# Side-chain preferences of a minibinder against poly(A) polymerase

The target is poly(A) polymerase from Bacillota, possibly a single domain of it.

Target sequence: MKVQKKLKRKIEPVHFLKAVNRCKGEVVLTTLEGDCLNLKSTLSRYIFAVNVEQKEFPKSEVCFEEGDYDFIREYLI

Starting minibinder sequence: SKREILILKLIIVLTKAVIELYAKENGIKPEEVSEKTQEEIFNTMANTVLEAVRKGDKPALKTLAKML

Predicted complex (target, then binder):
Amino acid sequence: MKVQKKLKRKIEPVHFLKAVNRCKGEVVLTTLEGDCLNLKSTLSRYIFAVNVEQKEFPKSEVCFEEGDYDFIREYLI
Amino acid sequence: SKREILILKLIIVLTKAVIELYAKENGIKPEEVSEKTQEEIFNTMANTVLEAVRKGDKPALKTLAKML
């Protein structure tokens, strides 16, 4: 089952991306501007990391499998 | 070609952003990043962008293009 939660405003991006690697399913970040980043994709991970200022990604939604929630819950609202 | 020029622009913009991130993480100015490190970052970004093109990762490429 897919779950959608908001990303916390201030996170450690490397720690978050490591947690995403522990997820079994896809983890997709969707910005308010409609950009979609599959955080299992190498290019998307670099784009996310260089835009780590959370003002550039405010209120982004993270879509993931329910079974993966415990890996990333500390980064979500 | 216009396509090849666009791909090169994407590589360059991402390379510049990653060099700035690297410099920040290491407490130095971007202009203090060694030529060797800049070349390594460029090669890594080139491979990353080209792989995204080959795999058709259009959402990521679209997002990257907004940084131009």

All structures and binding effects described here are predicted by computation rather than measured in a laboratory.

## The first helix and the contacts around target Leu43

The first variant carries L10M and I12T in helix 1, where neither Leu10 nor Ile12 has a stable contact with the target. The pair is predicted to be harmless but brings no gain, so the starting design remains the current lead. Met10 and Thr12 also make no lasting contact, which probably explains the indifference.

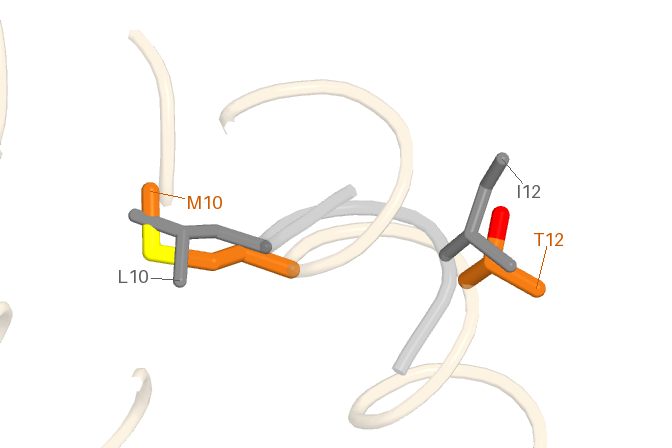
L10M and I12T, with old side chains in gray and new ones in orange; target residues, blue in close-ups, are too distant to be drawn here. These views use one predicted model apiece and draw its polar contacts as dashes; only those that persist from model to model count as bonds in the text.

M45Q changes a helix 2 methionine that rests on target Tyr46, and A60L a helix 3 alanine that lies against target Leu43. The modelled interface deteriorates sharply, and the binder can no longer be placed reliably. Leucine may crowd a close contact, or glutamine may cover the aromatic ring less well than methionine.

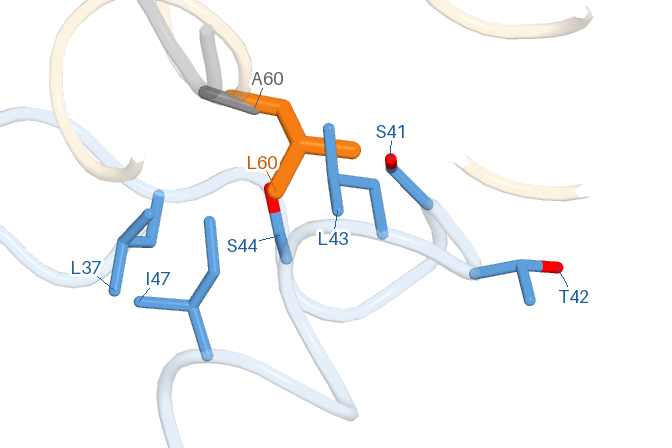
A60L, overlaid on the earlier pose, among target Leu37, Leu43, Ser44 and Ile47.

In helix 3, L61A and L64Q replace leucines that touch target Leu43 and Ile47, respectively. This variant ranks far lower and yields no trustworthy binding mode. Shortening one leucine and making the other polar plausibly strips the cover from a hydrophobic patch, although the two effects cannot be separated.

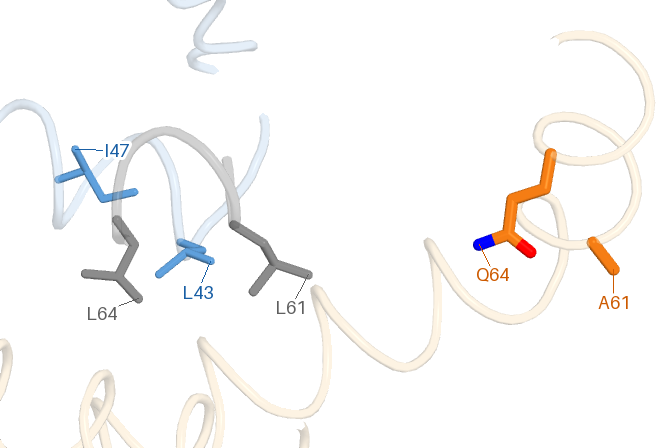
L61A and L64Q, overlaid on the earlier pose, beside target Leu43 and Ile47.

The next variant combines T44E in helix 2 with T63A in helix 3. Thr44 only grazes target Tyr46, while Thr63 lies against target Asp35 and Leu37. The variant is superior by the score and becomes the current lead. Glu44 hydrogen-bonds to target Tyr46, Ala63 touches target Asp35 and Ile47, and binder Leu64 shifts from target Ile47 to Leu43. The longer reach of glutamate toward the tyrosine is a plausible source of the gain, but neither edit is tested alone.

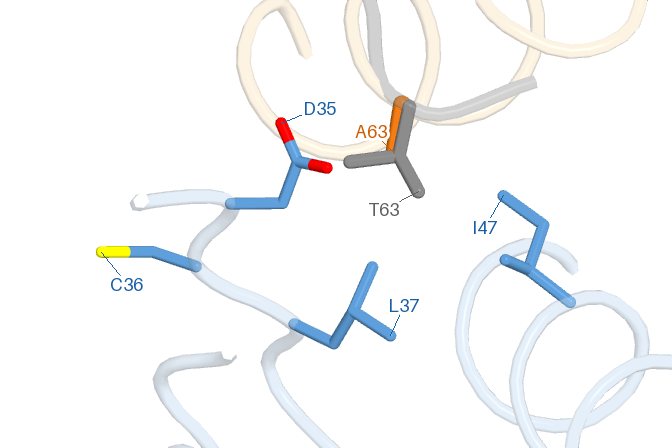
T63A with target Asp35, Cys36, Leu37 and Ile47.

A60F and M67A both fall in helix 3, where Ala60 meets target Leu43 and Met67 brushes target Val50 and Asn51. The design is predicted to bind far worse, and its placement becomes uncertain. A phenyl ring may not fit where a methyl group sat, though the missing methionine could also matter.

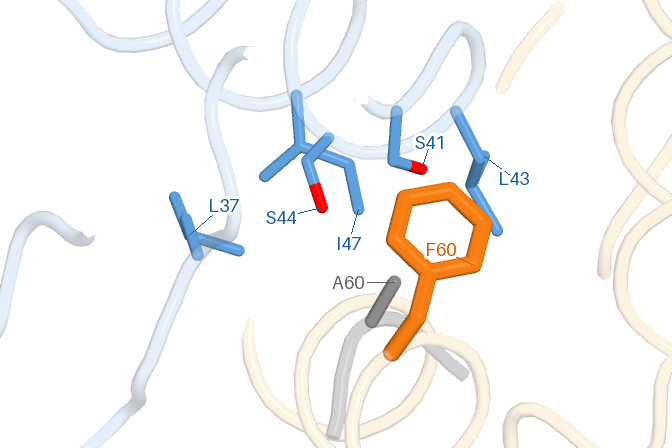
A60F, superimposed on the earlier pose, near target Leu37, Leu43 and Ile47.

On helix 2, V49T and A52I alter two neighbours of target Leu43, which Val49 touches lightly and Ala52 more fully. Together they are predicted to be very harmful, and no dependable complex emerges. Isoleucine may be too bulky for the alanine's place, while threonine brings a hydroxyl toward a nonpolar surface.

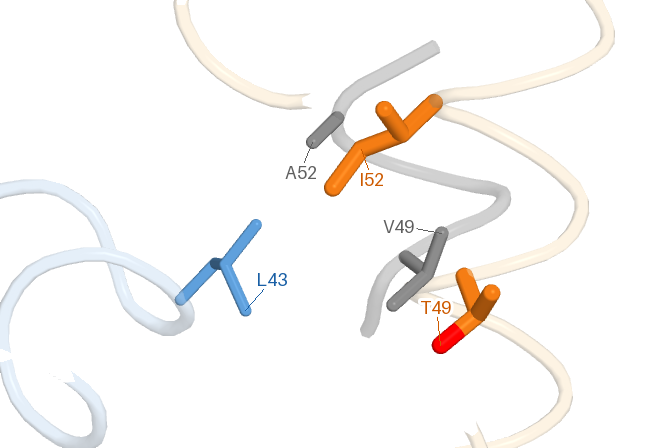
V49T and A52I beside target Leu43.

## The target helix from Thr42 to Glu53 and nearby loops

A17V modifies the helix 1 alanine facing target Val50, and M45L the helix 2 methionine on target Tyr46. The result is greatly inferior by the score, with no well-defined docking. Both edits preserve hydrophobicity but introduce branching, which suggests a problem of shape at one or both sites.

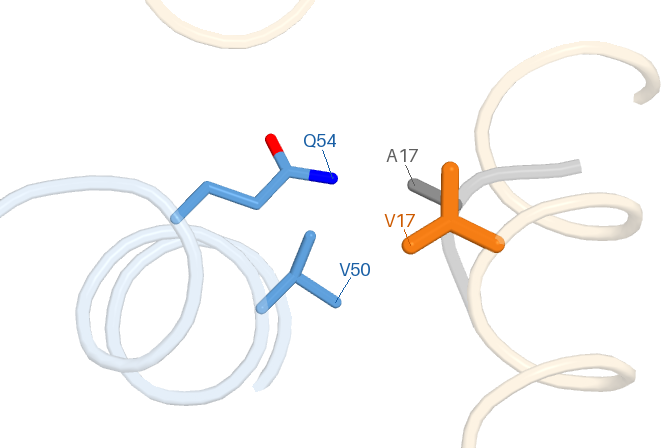
A17V with target Val50 and Gln54.

L21H replaces a helix 1 leucine lying across target Ala49 and Val50, while T48L replaces a helix 2 threonine against target Thr42 and Leu43. The variant ranks much lower, and the model cannot settle on a bound arrangement. Histidine may be too polar for the first patch, or leucine too large for the second.

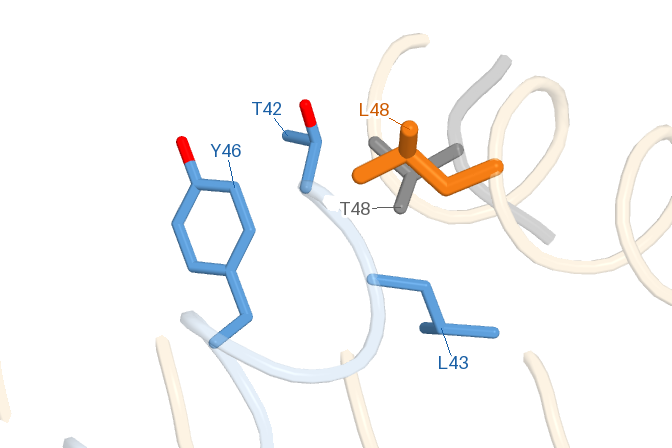
T48L with target Thr42, Leu43 and Tyr46.

A60I and A63Y enlarge two helix 3 alanines, the first touching target Leu43 and the second target Asp35 and Ile47. Predicted binding is far worse, and no new contacts can be assigned with confidence. The added volume probably keeps this helix from approaching the target closely.

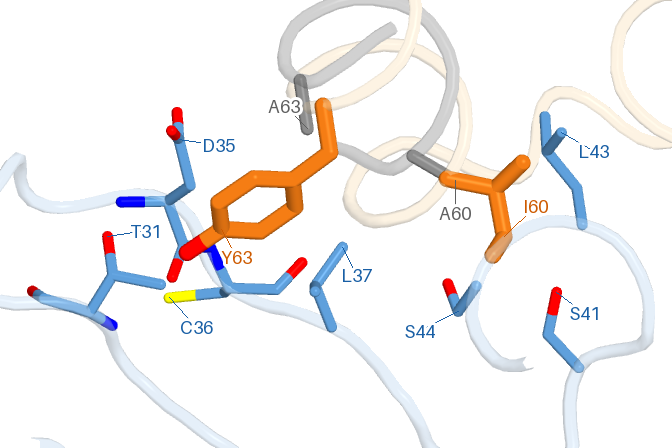
A60I and A63Y, overlaid on the earlier pose, near target Asp35, Leu37 and Leu43.

E25R reverses the charge of a helix 1 residue with no regular target partner, and A63T restores threonine in place of the alanine touching target Asp35 and Ile47. The modelled interface improves, and both edits pass into the current lead. Arg25 forms a salt bridge with target Glu12, while Thr63 hydrogen-bonds to target Asp35 and regains target Leu37. Elsewhere in the binder, Glu44 settles against target Tyr46, Leu64 returns to target Ile47, and Lys66 trades its packing against target Asp35 for a hydrogen bond to the backbone of target Glu33. Charge complementarity likely contributes, and the result suggests that Ala63 was not essential to the earlier gain.

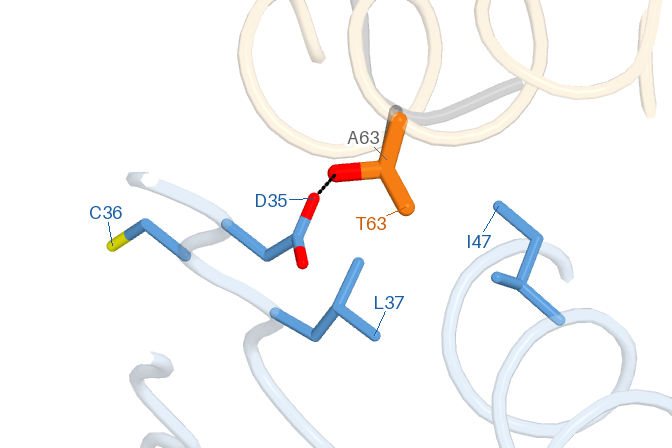
A63T with target Asp35, Cys36, Leu37 and Ile47.

E20K alters a helix 1 glutamate without a persistent target contact, and T48V the threonine on target Thr42 and Leu43. The rank is essentially unchanged, and the current lead stands. Lys20 finds no partner. Val48 keeps both contacts and adds target Tyr46, but binder Glu44 loses its hold on that tyrosine. Valine closely matches threonine in shape, and the gain and loss may cancel.

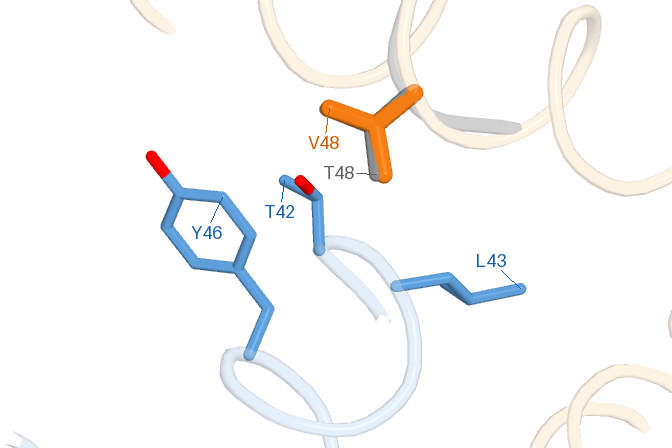
T48V with target Thr42, Leu43 and Tyr46.

E20K appears again, now with A17S in helix 1 and E39K in helix 2. Ala17 touches target Val50, whereas neither glutamate engages the target steadily. The combination is predicted to be helpful and becomes the current lead. Ser17 still meets target Val50 and neither lysine gains a partner, so the contacts do not explain the result. A more positive binder might suit the acidic residues around the site.

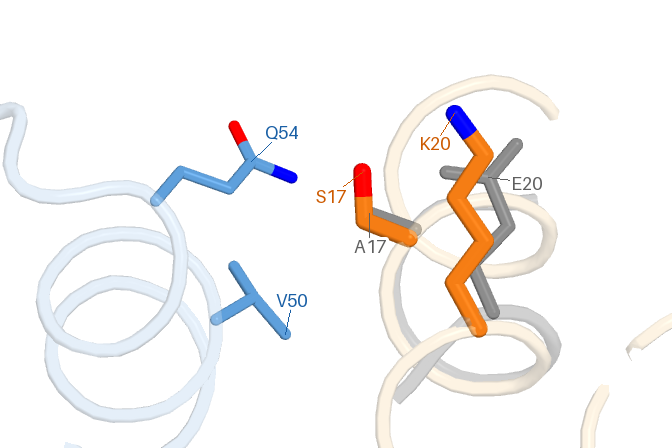
A17S and E20K, shown with target Val50 and Gln54.

S17Y and P59W put aromatic rings in place of the serine on target Val50 and the helix 3 proline on target Cys36. This design ranks lower. Tyr17 reaches target Val50 and Gln54, and Trp59 retains target Cys36, but binder Glu44 loses both its hydrogen bond and its packing with target Tyr46. The larger side chains may shift the binder enough to disturb helix 2.

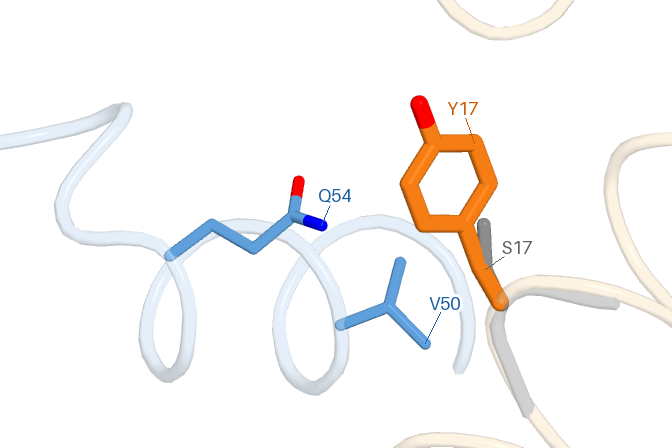
S17Y with target Val50 and Gln54.

## Helix 3 against target Leu43 and Ile47

A60N and L64Y change the alanine on target Leu43 and the leucine on target Ile47. The modelled interface deteriorates greatly. Tyr64 contacts target Leu37 and Ile47, but Asn60 has no stable partner, and binder Leu21, Pro59 and Leu61 lose target Val50, Cys36 and Leu43, respectively. Such scattered losses suggest that the larger, more polar pair unseats the binder.

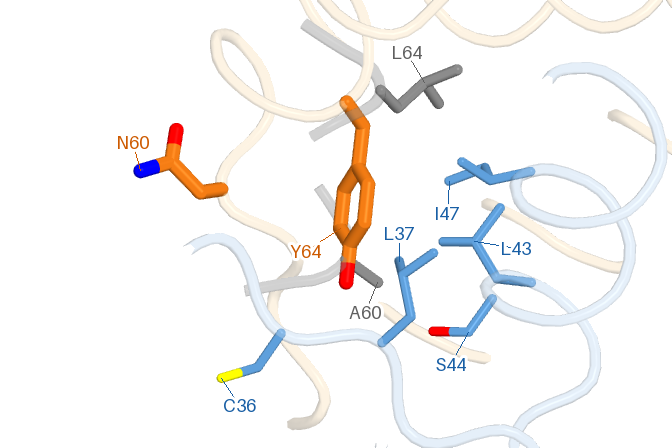
A60N and L64Y among target Cys36, Leu37, Leu43, Ser44 and Ile47.

V49A, A60F and L61F all surround target Leu43, which Val49 skims from helix 2 and the other two residues press against from helix 3. The variant is far inferior by the score and has no credible bound position. Trimming the valine apparently fails to make room for two rings, and may itself weaken the binder's packing.

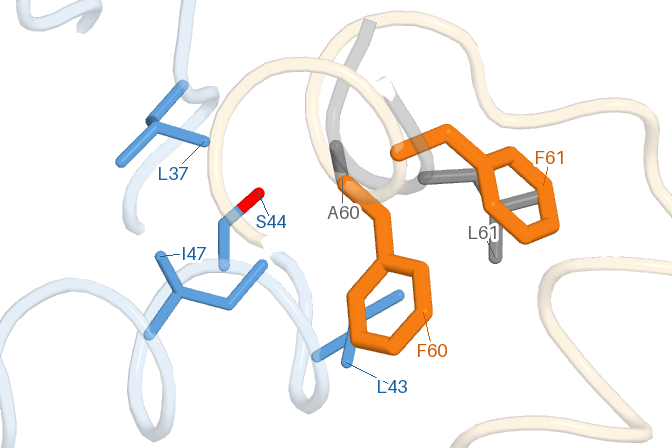
A60F and L61F, superimposed on the earlier pose, near target Leu37, Leu43, Ser44 and Ile47.

## The acidic edge and the hydrophobic centre

L14A and R25H both lie in helix 1. Leu14 makes marginal contact with target Leu43 and Tyr46, while Arg25 in the current lead forms salt bridges with target Glu12 and Glu53 and leans on target Val14. The pair is predicted to be very harmful. Neither new residue holds a target contact, and binder Thr63 and Lys66 lose their hydrogen bonds despite some added packing by helix 3. Histidine, shorter and mostly neutral, probably cannot replace arginine, though Leu14 may also support the fold.

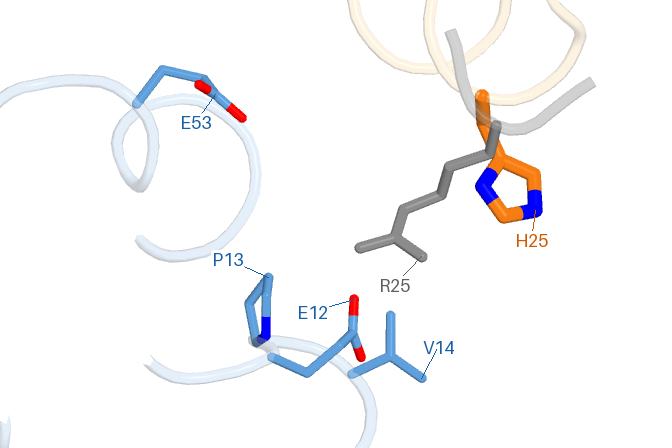
R25H with target Glu12, Pro13, Val14 and Glu53.

L21A shortens the leucine that now spans target Ala49, Val50 and Glu53, and T48S removes a methyl group from the threonine on target Thr42 and Leu43. The variant is predicted to bind worse. Ser48 keeps those neighbours and adds target Tyr46, but Ala21 scarcely reaches the target, and binder Lys24 loses its salt bridge to target Glu53. These losses make position 21 the likelier cause.

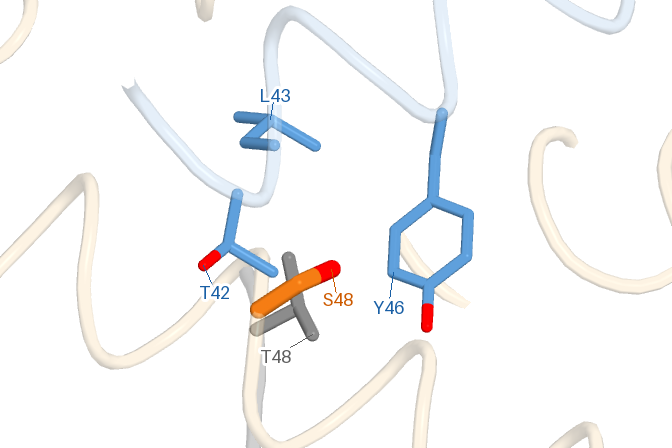
T48S with target Thr42, Leu43 and Tyr46.

A60W and M67R replace the helix 3 alanine against target Leu43 and the methionine at the fringe of target Val50 and Asn51. The design ranks far lower, with no reliable placement. Crowding by tryptophan would agree with the other substitutions at position 60, although arginine may share the responsibility.

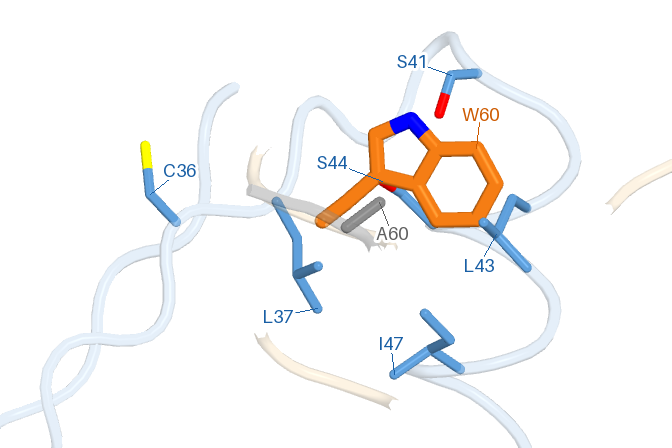
A60W among target Cys36, Leu37, Ser41, Leu43, Ser44 and Ile47.

## The interface as a whole

The best design is the variant that introduces A17S, E20K and E39K. It inherits T44E and E25R, has threonine restored at position 63, and ranks far higher than the starting design, with a confidently predicted interface.

Final sequence: SKREILILKLIIVLTKSVIKLYAKRNGIKPEEVSEKTQKEIFNEMANTVLEAVRKGDKPALKTLAKML

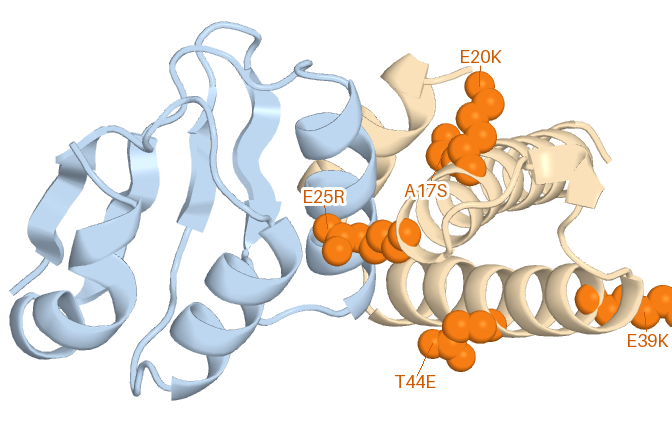
The final complex, with the target in pale blue, the binder in pale orange and the side chains that differ from the start as orange spheres.

The predictions favor a closely fitted hydrophobic centre. Target Leu43 is enclosed by binder Ala52, Ala60, Leu61 and a compact residue at position 48, where threonine and valine both appear acceptable. Binder Leu64 covers target Ile47, Met45 meets target Tyr46, and Pro59 rests on target Cys36. Around target Val50, the favored arrangement is leucine at binder position 21 and a small residue, serine or alanine, at position 17.

At the margins, the predictions favor polar and charged partners. Binder Arg25, Lys24 and Lys66 complement target Glu12, Glu53 and Asp35, while binder Glu44 and Thr63 hydrogen-bond to target Tyr46 and Asp35, respectively.

The clearest thing to avoid is extra bulk at binder position 60: every variant that enlarges it ranks far lower, although each also carries other edits. The predictions likewise disfavor variants that enlarge binder Ala52, replace Arg25 with histidine, or make the binder's interface leucines shorter or more polar.